Improving a minibinder against an ArsR/SmtB family transcription factor

The target is an actinomycete transcription factor of the ArsR/SmtB family of metalloregulators. Its binding site is a largely helical, hydrophobic surface bordered by charged side chains, and the binder is a three-helix protein of 67 residues.

Target sequence: MDAPLHRRKAEFFKTLGHPARIRILELLSQRDHAVHELLEQIDIGPSNLSQQLAVLRRHALVVSRRHGNEVLYSLGMPEAARLLEVARSIVEHPDAAGVRLPEADADREHHRPGAPPDGRE

Starting binder: MSEEEIKKAIEQIVEVVKKAAKSGDRDEFEESFFEIVDSNPDKSPQFILLAAAVFTRIIEYFEKLKS

Backbone model:
């Protein structure tokens, strides 16, 4: 009839791979985020975000901790960070997708302050 | 499960994802990807959810290339 094994796995994996969870993982691979920061960067409602974070935390893909009066989320599987960055880079890489030509990547970092969470100073 | 085995599987997936970007061949990507997933005998929920997130990201990329 067809080659159902890989197709069925592909359909199953697409069901598991909710777009908001992918975006959460990408953001947390860059730095820790509080819930309000995730809401600002992902266009979903707070209830939906809470559900996605619960799934990720249940399976230890993210961890949470209290920091003052808020909860911070971190990537719970540090070895996943490189894979998440590679996947994002390919999707957004200009030469692979033809989305736009970078203007000489050497100029993309006009000023580089680092990741300045005020709590580190 | 072994940290070394998880790192190996992740690096194999990185290579398959990079190859898929160069070839643009979605069927080849899916086949190679699931060979790695199937060859990992300890399919922890953590690994499976990570793999699914990456798979969906790359499939979205292929779908955008078609449009």
């Amino acid at each position: 009839m067809d080659a159902p094994l890989h197709r069925r796995k592909a359909e199953f994996f697409k069901t598991l791979g909710h777009p908001a969870r992918i975006r959460i993982l990408e953001l947390l691979s860059q730095r820790d985020h509080a819930v309000h920061e995730l809401l600002e960067q992902i266009d979903i409602g707070p209830s939906n975000l809470s559900q996605q974070l619960a799934v990720l935390r249940r399976h230890a893909l993210v961890v949470s901790r209290r920091h003052g009066n808020e909860v911070l989320y971190s990537l719970g599987m540090p070895e996943a960070a490189r894979l998440l960055e590679v996947a994002r880079s390919i999707v957004e890489h200009p030469d692979a997708a033809g989305v736009r030509l970078p203007e000489a990547d050497a100029d993309r970092e006009h000023h580089r302050p680092g990741a300045p969470p005020d709590g580190r100073e | 499960m072994s940290e070394e085995e998880i790192k190996k599987a992740i690096e194999q997936i990185v290579e398959v994802v990079k190859k898929a970007a160069k070839s643009g061949d979605r069927d080849e990507f899916e086949e190679s990807f699931f060979e790695i997933v199937d060859s990992n005998p300890d399919k922890s929920p953590q690994f499976i959810l990570l793999a699914a997130a990456v798979f969906t990201r790359i499939i979205e990329y292929f779908e955008k290339l078609k449009s």

Binder helix 3 lies across target Phe13, Ile22, Leu61 and Leu83. Helix 1 follows the target from Glu79 to Ile90, while helix 2 meets target Lys9, Ala10 and Phe13. Every structure here is modelled, and every verdict on binding is a prediction from that model, not a measurement. Each mutant is made from, and compared with, the best design so far, called the template. Residues belong to the binder unless assigned to the target.

The first mutant combines Ile48→Glu, Leu49→Met and Ala53→Leu, all in helix 3. Ile48 touches target Phe13, Leu49 target His59 and Leu61, and Ala53 target Ile22. Predicted affinity is higher, and this mutant becomes the template. Glu48 and Met49 keep the same partners, while Leu53 also reaches target Gly17 and Arg21. The leucine probably fills space that alanine left empty, outweighing a lost contact between Pro45 and target His59.

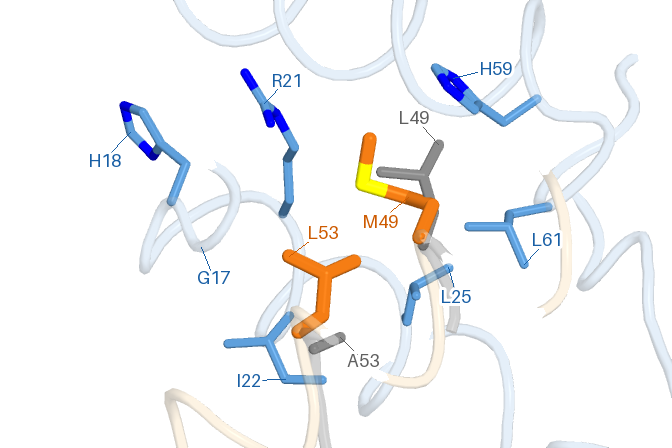
Ala53→Leu and Leu49→Met beside target Gly17, Arg21, Ile22, His59 and Leu61, with old side chains gray, new ones orange and target residues blue. Only one of the repeated predictions is pictured each time, with dashes for its possible hydrogen bonds; the text counts only contacts that most of the models share.

Next come Lys7→Arg and Ile13→Leu in helix 1, with Leu50→Lys in helix 3. Lys7 rests on target Glu79, Ile13 on target Leu83, and Leu50 among target Met77, Ala80, Leu83 and Leu84. The set is predicted to impair binding severely, and no reliable complex emerges. Burying a charge in the hydrophobic patch around position 50 is the likeliest cause.

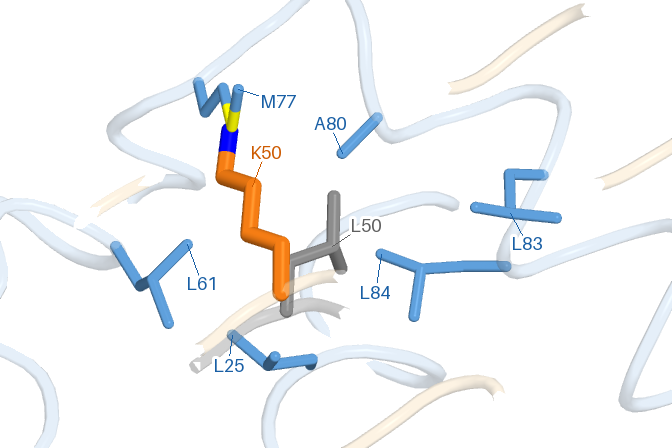
Leu50→Lys, overlaid on the template's pose, among target Met77, Ala80, Leu83 and Leu84.

Glu3→Ala, Asp38→Ile and Val54→Phe alter each helix in turn. Glu3 lies near the like charge of target Glu79, Asp38 forms a salt bridge with target Lys9, and Val54 touches target Leu83. This is a much poorer predicted binder. The bridge disappears, and although Phe54 adds target Ala87, helix 1 loses contacts with target Leu83, Val86 and Ile90. The bulky ring may wedge that helix away.

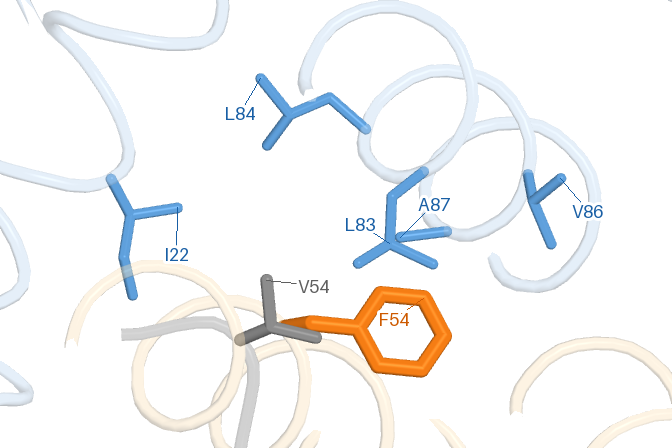
Val54→Phe beside target Leu83, Leu84 and Ala87.

Another mutant carries Ala21→Leu, Tyr61→Phe and Glu63→Ser. Ala21, late in helix 1, meets target Ile90. In helix 3, Tyr61 covers target Ile90, Val91 and Pro94, and Glu63 pairs with target Lys14. Predicted affinity is lower. Leu21 and Phe61 both touch only target Ile90, and Ser63 has no lasting partner. The lost charge pair and reduced packing may each contribute.

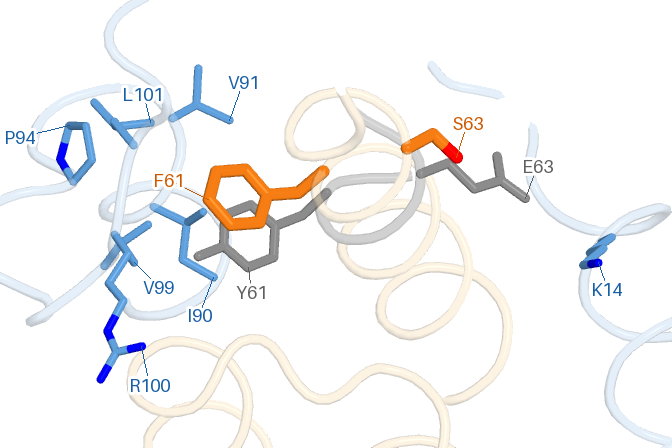
Tyr61→Phe and Glu63→Ser with target Lys14, Ile90, Val91 and Pro94.

Val14→Ala, Phe55→Met and Tyr61→Leu replace residues lying, respectively, against target Leu83, target Ala10 and Phe13, and the patch around target Val91. Together they are predicted to weaken binding. Met55 keeps its partners, but Ala14 only grazes the surface and Leu61 retains just target Val91. The smaller side chains seem to leave hydrophobic surface uncovered.

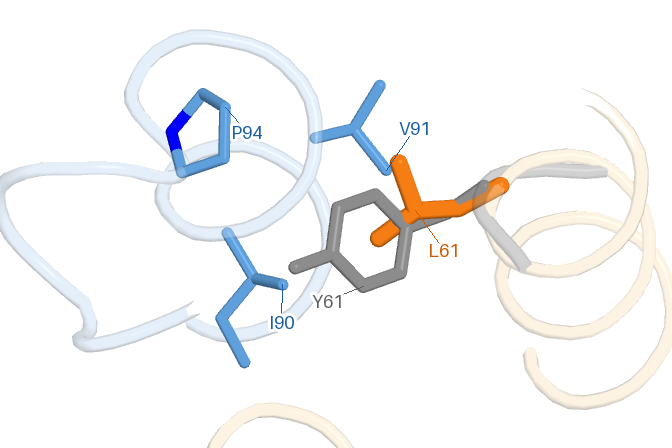
Tyr61→Leu beside target Ile90, Val91 and Pro94.

Within helix 1, Glu3→Tyr, Val17→Trp and Lys22→Leu are made together. Glu3 neighbors target Glu79, Val17 brushes target Leu83, Val86 and Ile90, and Lys22 has no regular contact. Predicted affinity is far lower, and the binder cannot be placed with confidence. Tryptophan is plausibly too large for the gap at position 17.

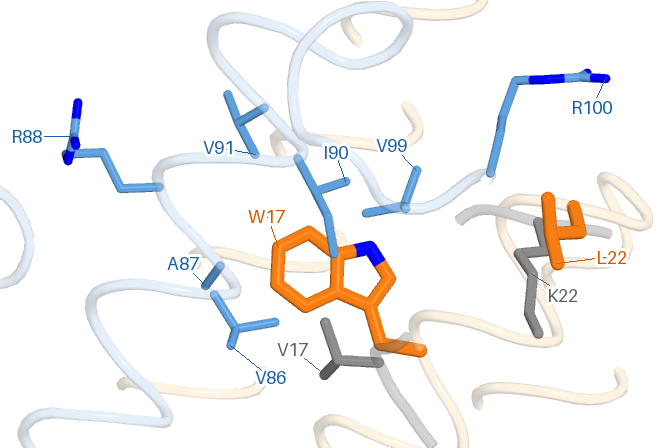
Val17→Trp and Lys22→Leu, overlaid on the template's pose, near target Val86, Ile90 and Val99.

The next substitutions are Glu3→Asp, Gln46→Arg and Arg57→Gln. Gln46, early in helix 3, hydrogen-bonds to the backbone of target Ala60, and Arg57 forms salt bridges with target Glu26 and Glu92. The mutant is a poorer predicted binder. Asp3, like Glu3, sits near target Glu79. Arg46 and Gln57 preserve the packing but lose the hydrogen bond and bridges, suggesting that these polar interactions matter.

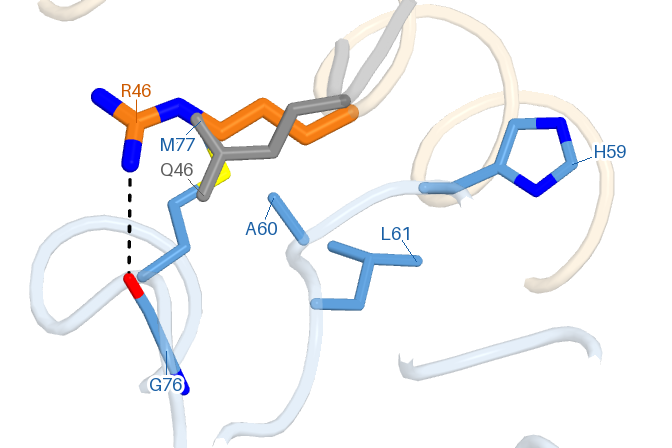
Gln46→Arg beside target Ala60, Leu61 and Met77.

Phe34→Met in helix 2 is combined with Ala51→Glu and Ile58→Pro in helix 3. Phe34 nestles against target His6, Lys9, Ala10 and Phe13; Ala51 skims target Phe13, and Ile58 touches target Ala87. Binding is predicted to weaken greatly, with no dependable docking arrangement. Proline may break the main binding helix, though the new charge or missing ring could also be responsible.

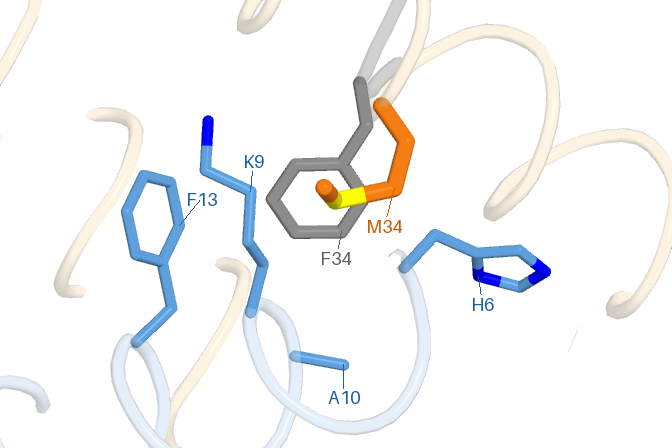
Phe34→Met, overlaid on the template's pose, with target His6, Lys9, Ala10 and Phe13.

Consider now Glu11→Asp, Met49→Tyr and Leu50→Met. Glu11 in helix 1 pairs with target Arg82, Met49 touches target His59 and Leu61, and Leu50 occupies the patch around target Ala80. Predicted affinity is essentially unchanged, so the template stays. Asp11 keeps the bridge, Tyr49 adds packing and a hydrogen bond to target Arg21, and Met50 trades target Leu83 for target Leu25 and Leu61. The region appears to tolerate other large, uncharged side chains, but extra contacts do not guarantee a gain.

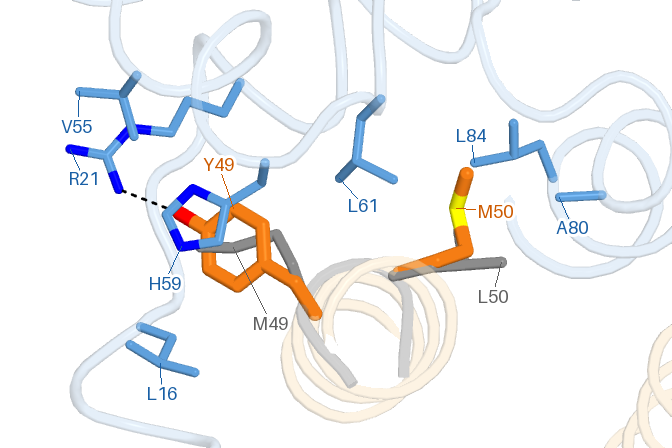
Leu50→Met and Met49→Tyr with target Arg21, His59, Leu61, Ala80 and Leu84.

Lys7→Glu, Phe34→Leu and Gln46→Ile change residues that contact target Glu79, the patch around target Phe13, and the backbone of target Ala60, respectively. The result is a far poorer predicted binder. Glu7 now faces a like charge, Leu34 holds only target Lys9, and Ile46 touches only target Met77, without the hydrogen bond. Repulsion and lost anchoring probably add together.

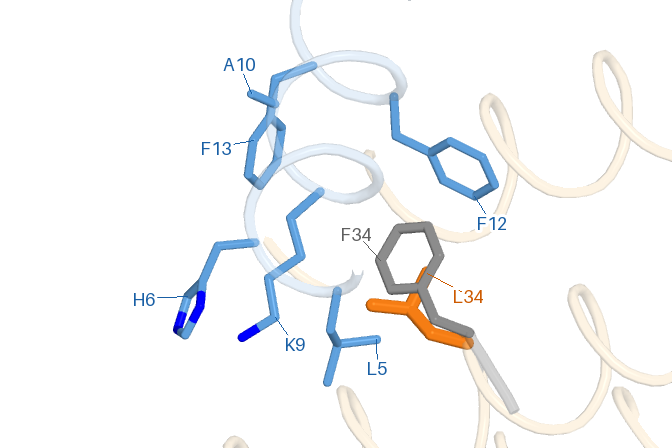
Phe34→Leu beside target His6, Lys9, Ala10 and Phe13.

Val14→Ile comes with Lys66→Ile and Ser67→Gln. Val14 touches target Leu83, whereas the two C-terminal residues have no persistent partner. This combination is predicted to improve binding and becomes the template. Ile14 reaches target Arg82 as well as Leu83, although Glu11 loses its bridge to that arginine. Since positions 66 and 67 remain unengaged, the extra bulk at 14 is the likeliest source of the gain.

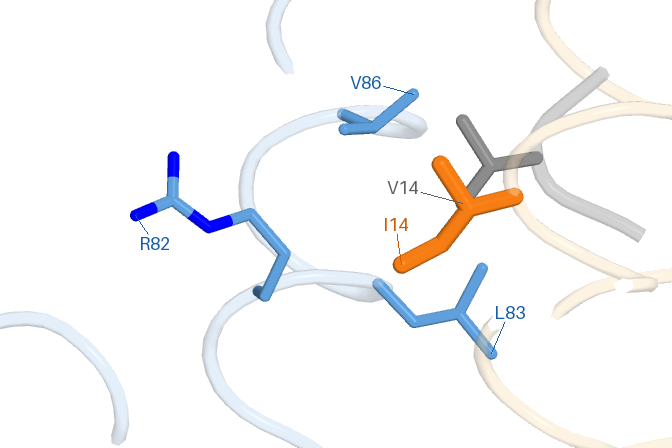
Val14→Ile beside target Arg82, Leu83 and Val86.

The new template receives Glu11→Asp, Val54→Ile and Tyr61→Phe. Here Glu11 is unpaired, Val54 touches target Leu83, and Tyr61 lies on target Ile90, Val91 and Val99. Predicted affinity is higher, and all three are carried forward. Asp11 just reaches target Arg82, Ile54 adds target Leu84, and Phe61 adds target Pro94. Modest growth at 54 seems to fit where a ring did not. Phe61 also appeared in a poorer mutant, so that earlier loss may have come from its companions.

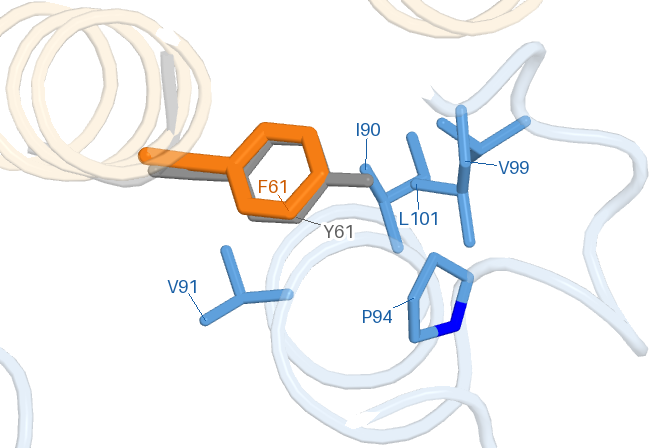
Tyr61→Phe with target Ile90, Val91, Pro94 and Val99.

Phe34→Tyr, Met49→Lys and Glu63→Thr follow. Phe34 sits in its patch around target Phe13, Met49 contacts target Leu16, His59 and Leu61, and Glu63 bridges to target Lys14. They are predicted to impair binding sharply, leaving no trustworthy model of the complex. Lysine in a largely nonpolar site, a crowded hydroxyl and a missing acid are all possible causes.

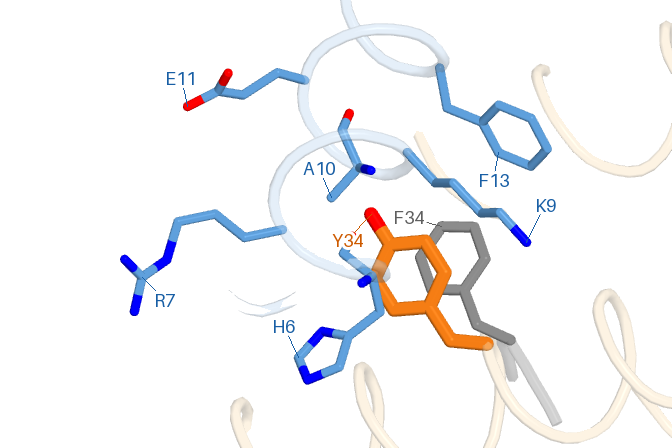
Phe34→Tyr, overlaid on the template's pose, near target His6, Lys9, Ala10 and Phe13.

A further mutant has Ala21→Ser, Val37→Pro and Glu63→Asp. Ala21 touches target Ile90 and shares a backbone hydrogen bond with target Arg100, Val37 grazes target Phe13, and Glu63 pairs with target Lys14. It is a poorer predicted binder. Ser21 preserves its interactions, but Pro37 and Asp63 lose theirs. Aspartate may be too short for the bridge, and proline may distort helix 2.

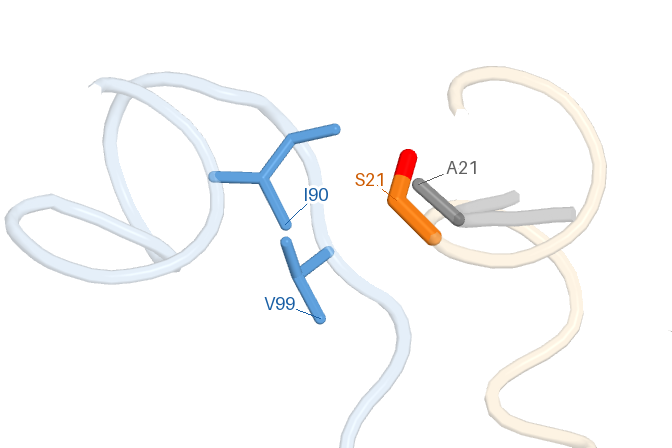
Ala21→Ser beside target Ile90 and Val99.

Val17→Leu, Thr56→Asn and Lys64→Gln are tested together. Val17 lightly touches target Val86 and Ile90, Thr56 contacts target Gly17 and hydrogen-bonds to the backbone of target Phe13, and Lys64 has no steady partner. The substitutions are predicted to strengthen binding and enter the template. Leu17 settles against target Leu83, Val86 and Ala87. Asn56 keeps the hydrogen bond and shifts its packing to target Phe13, while Gln64 stays free. Leucine plausibly fills a gap too wide for valine and too narrow for tryptophan, though Asn56 may share the credit.

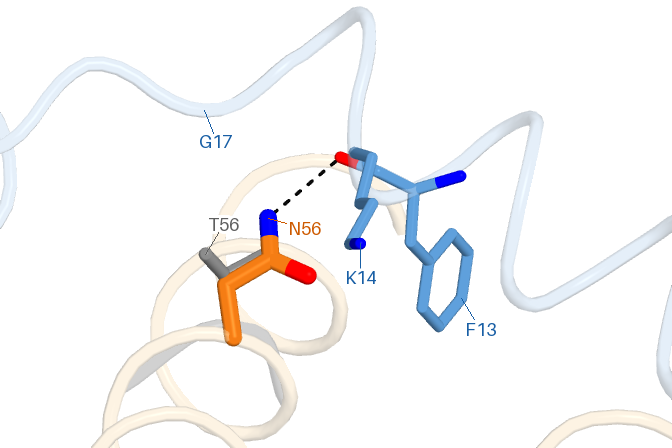
Thr56→Asn with target Phe13, Lys14 and Gly17.

With Lys18→Glu, Glu31→Lys and Phe47→Ser, each helix again changes. Lys18 brushes target Val86 and Ile90, Glu31 brushes target His6, and Phe47 makes no consistent contact. Predicted affinity is lower. The new residues engage the target no differently, so their contacts do not explain the result. Elsewhere Leu50 loses target Leu83 and Leu65 loses target Pro102, hinting at an indirect shift.

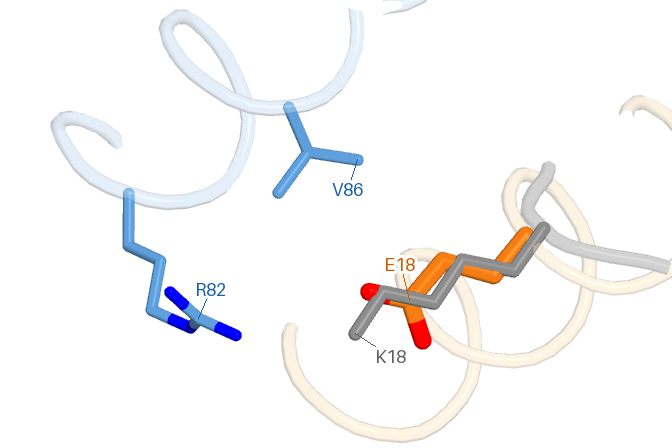
Lys18→Glu near target Arg82 and Val86.

Phe34→Asp, Met49→Phe and Ala52→Ser act on adjoining patches. Phe34 spans the target surface from His6 to Phe13, Met49 meets target Leu16, His59 and Leu61, and Ala52 touches target Phe13 and Leu16. The mutant is predicted to bind more weakly. Asp34 scarcely reaches the target. Phe49 gains target Arg21 and Val55, but both it and Ser52 lose target Leu16. Putting polar groups against hydrophobic surface probably costs more than the new ring recovers.

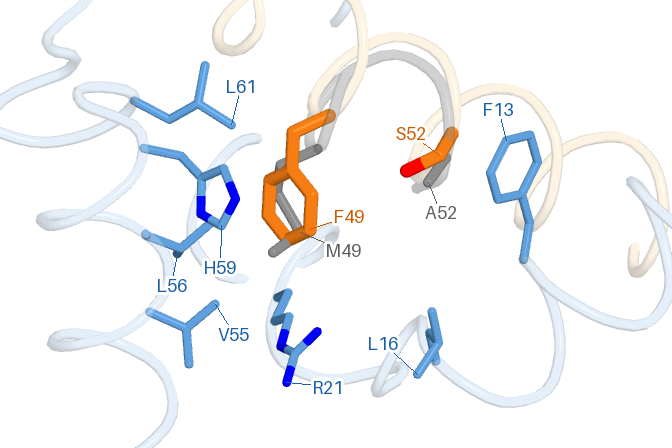
Met49→Phe and Ala52→Ser with target Phe13, Leu16, Arg21, Val55 and His59.

The best design overall is the template established by Val17→Leu, Thr56→Asn and Lys64→Gln. It also retains Asp11, Ile14, Glu48, Met49, Leu53, Ile54, Phe61, Ile66 and Gln67 from earlier mutants. Its interface is confidently modelled, and its predicted affinity is far higher than that of the starting binder.

Final binder: MSEEEIKKAIDQIIEVLKKAAKSGDRDEFEESFFEIVDSNPDKSPQFEMLAALIFNRIIEFFEQLIQ

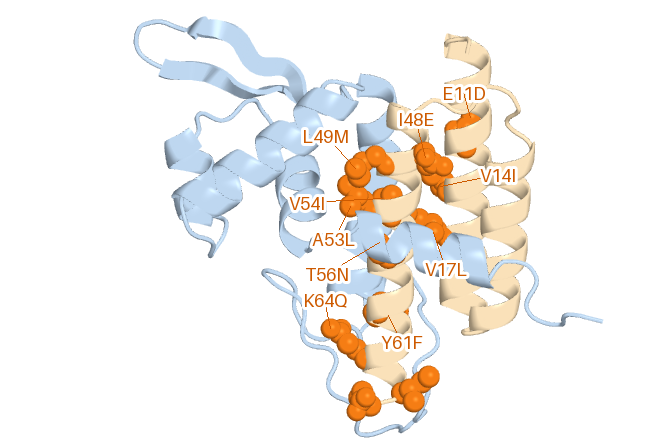
The final complex, with the target pale blue, the binder pale orange and side chains that differ from the start as orange spheres.

Because substitutions always come in groups, the preferences of individual positions are inferences. The predictions chiefly favor a closely fitted hydrophobic face. Ile14, Leu17, Leu50 and Ile54 surround target Leu83, Met49 and Leu53 cover target Leu61 and Ile22, and an aromatic ring at 61 lies over target Ile90 and Val91. Phe34 joins Ala52 and Phe55 at target Phe13, and every mutant replacing it is a poorer predicted binder.

Around this face, the predictions favor polar side chains of suitable reach: Gln46 and Asn56 for hydrogen bonds to the target backbone, Arg57 for target Glu26 and Glu92, and an acid at 11 for target Arg82. Glu63 also seems worth keeping, although its bridge to target Lys14 is not among the final model's contacts. They disfavor charges at 34, 49 and 50, large rings at 17 and 54, smaller side chains at 14, loss of the ring at 61, and proline within helices. Against this target, predicted gains accompany modest enlargement of aliphatic side chains that already face the surface.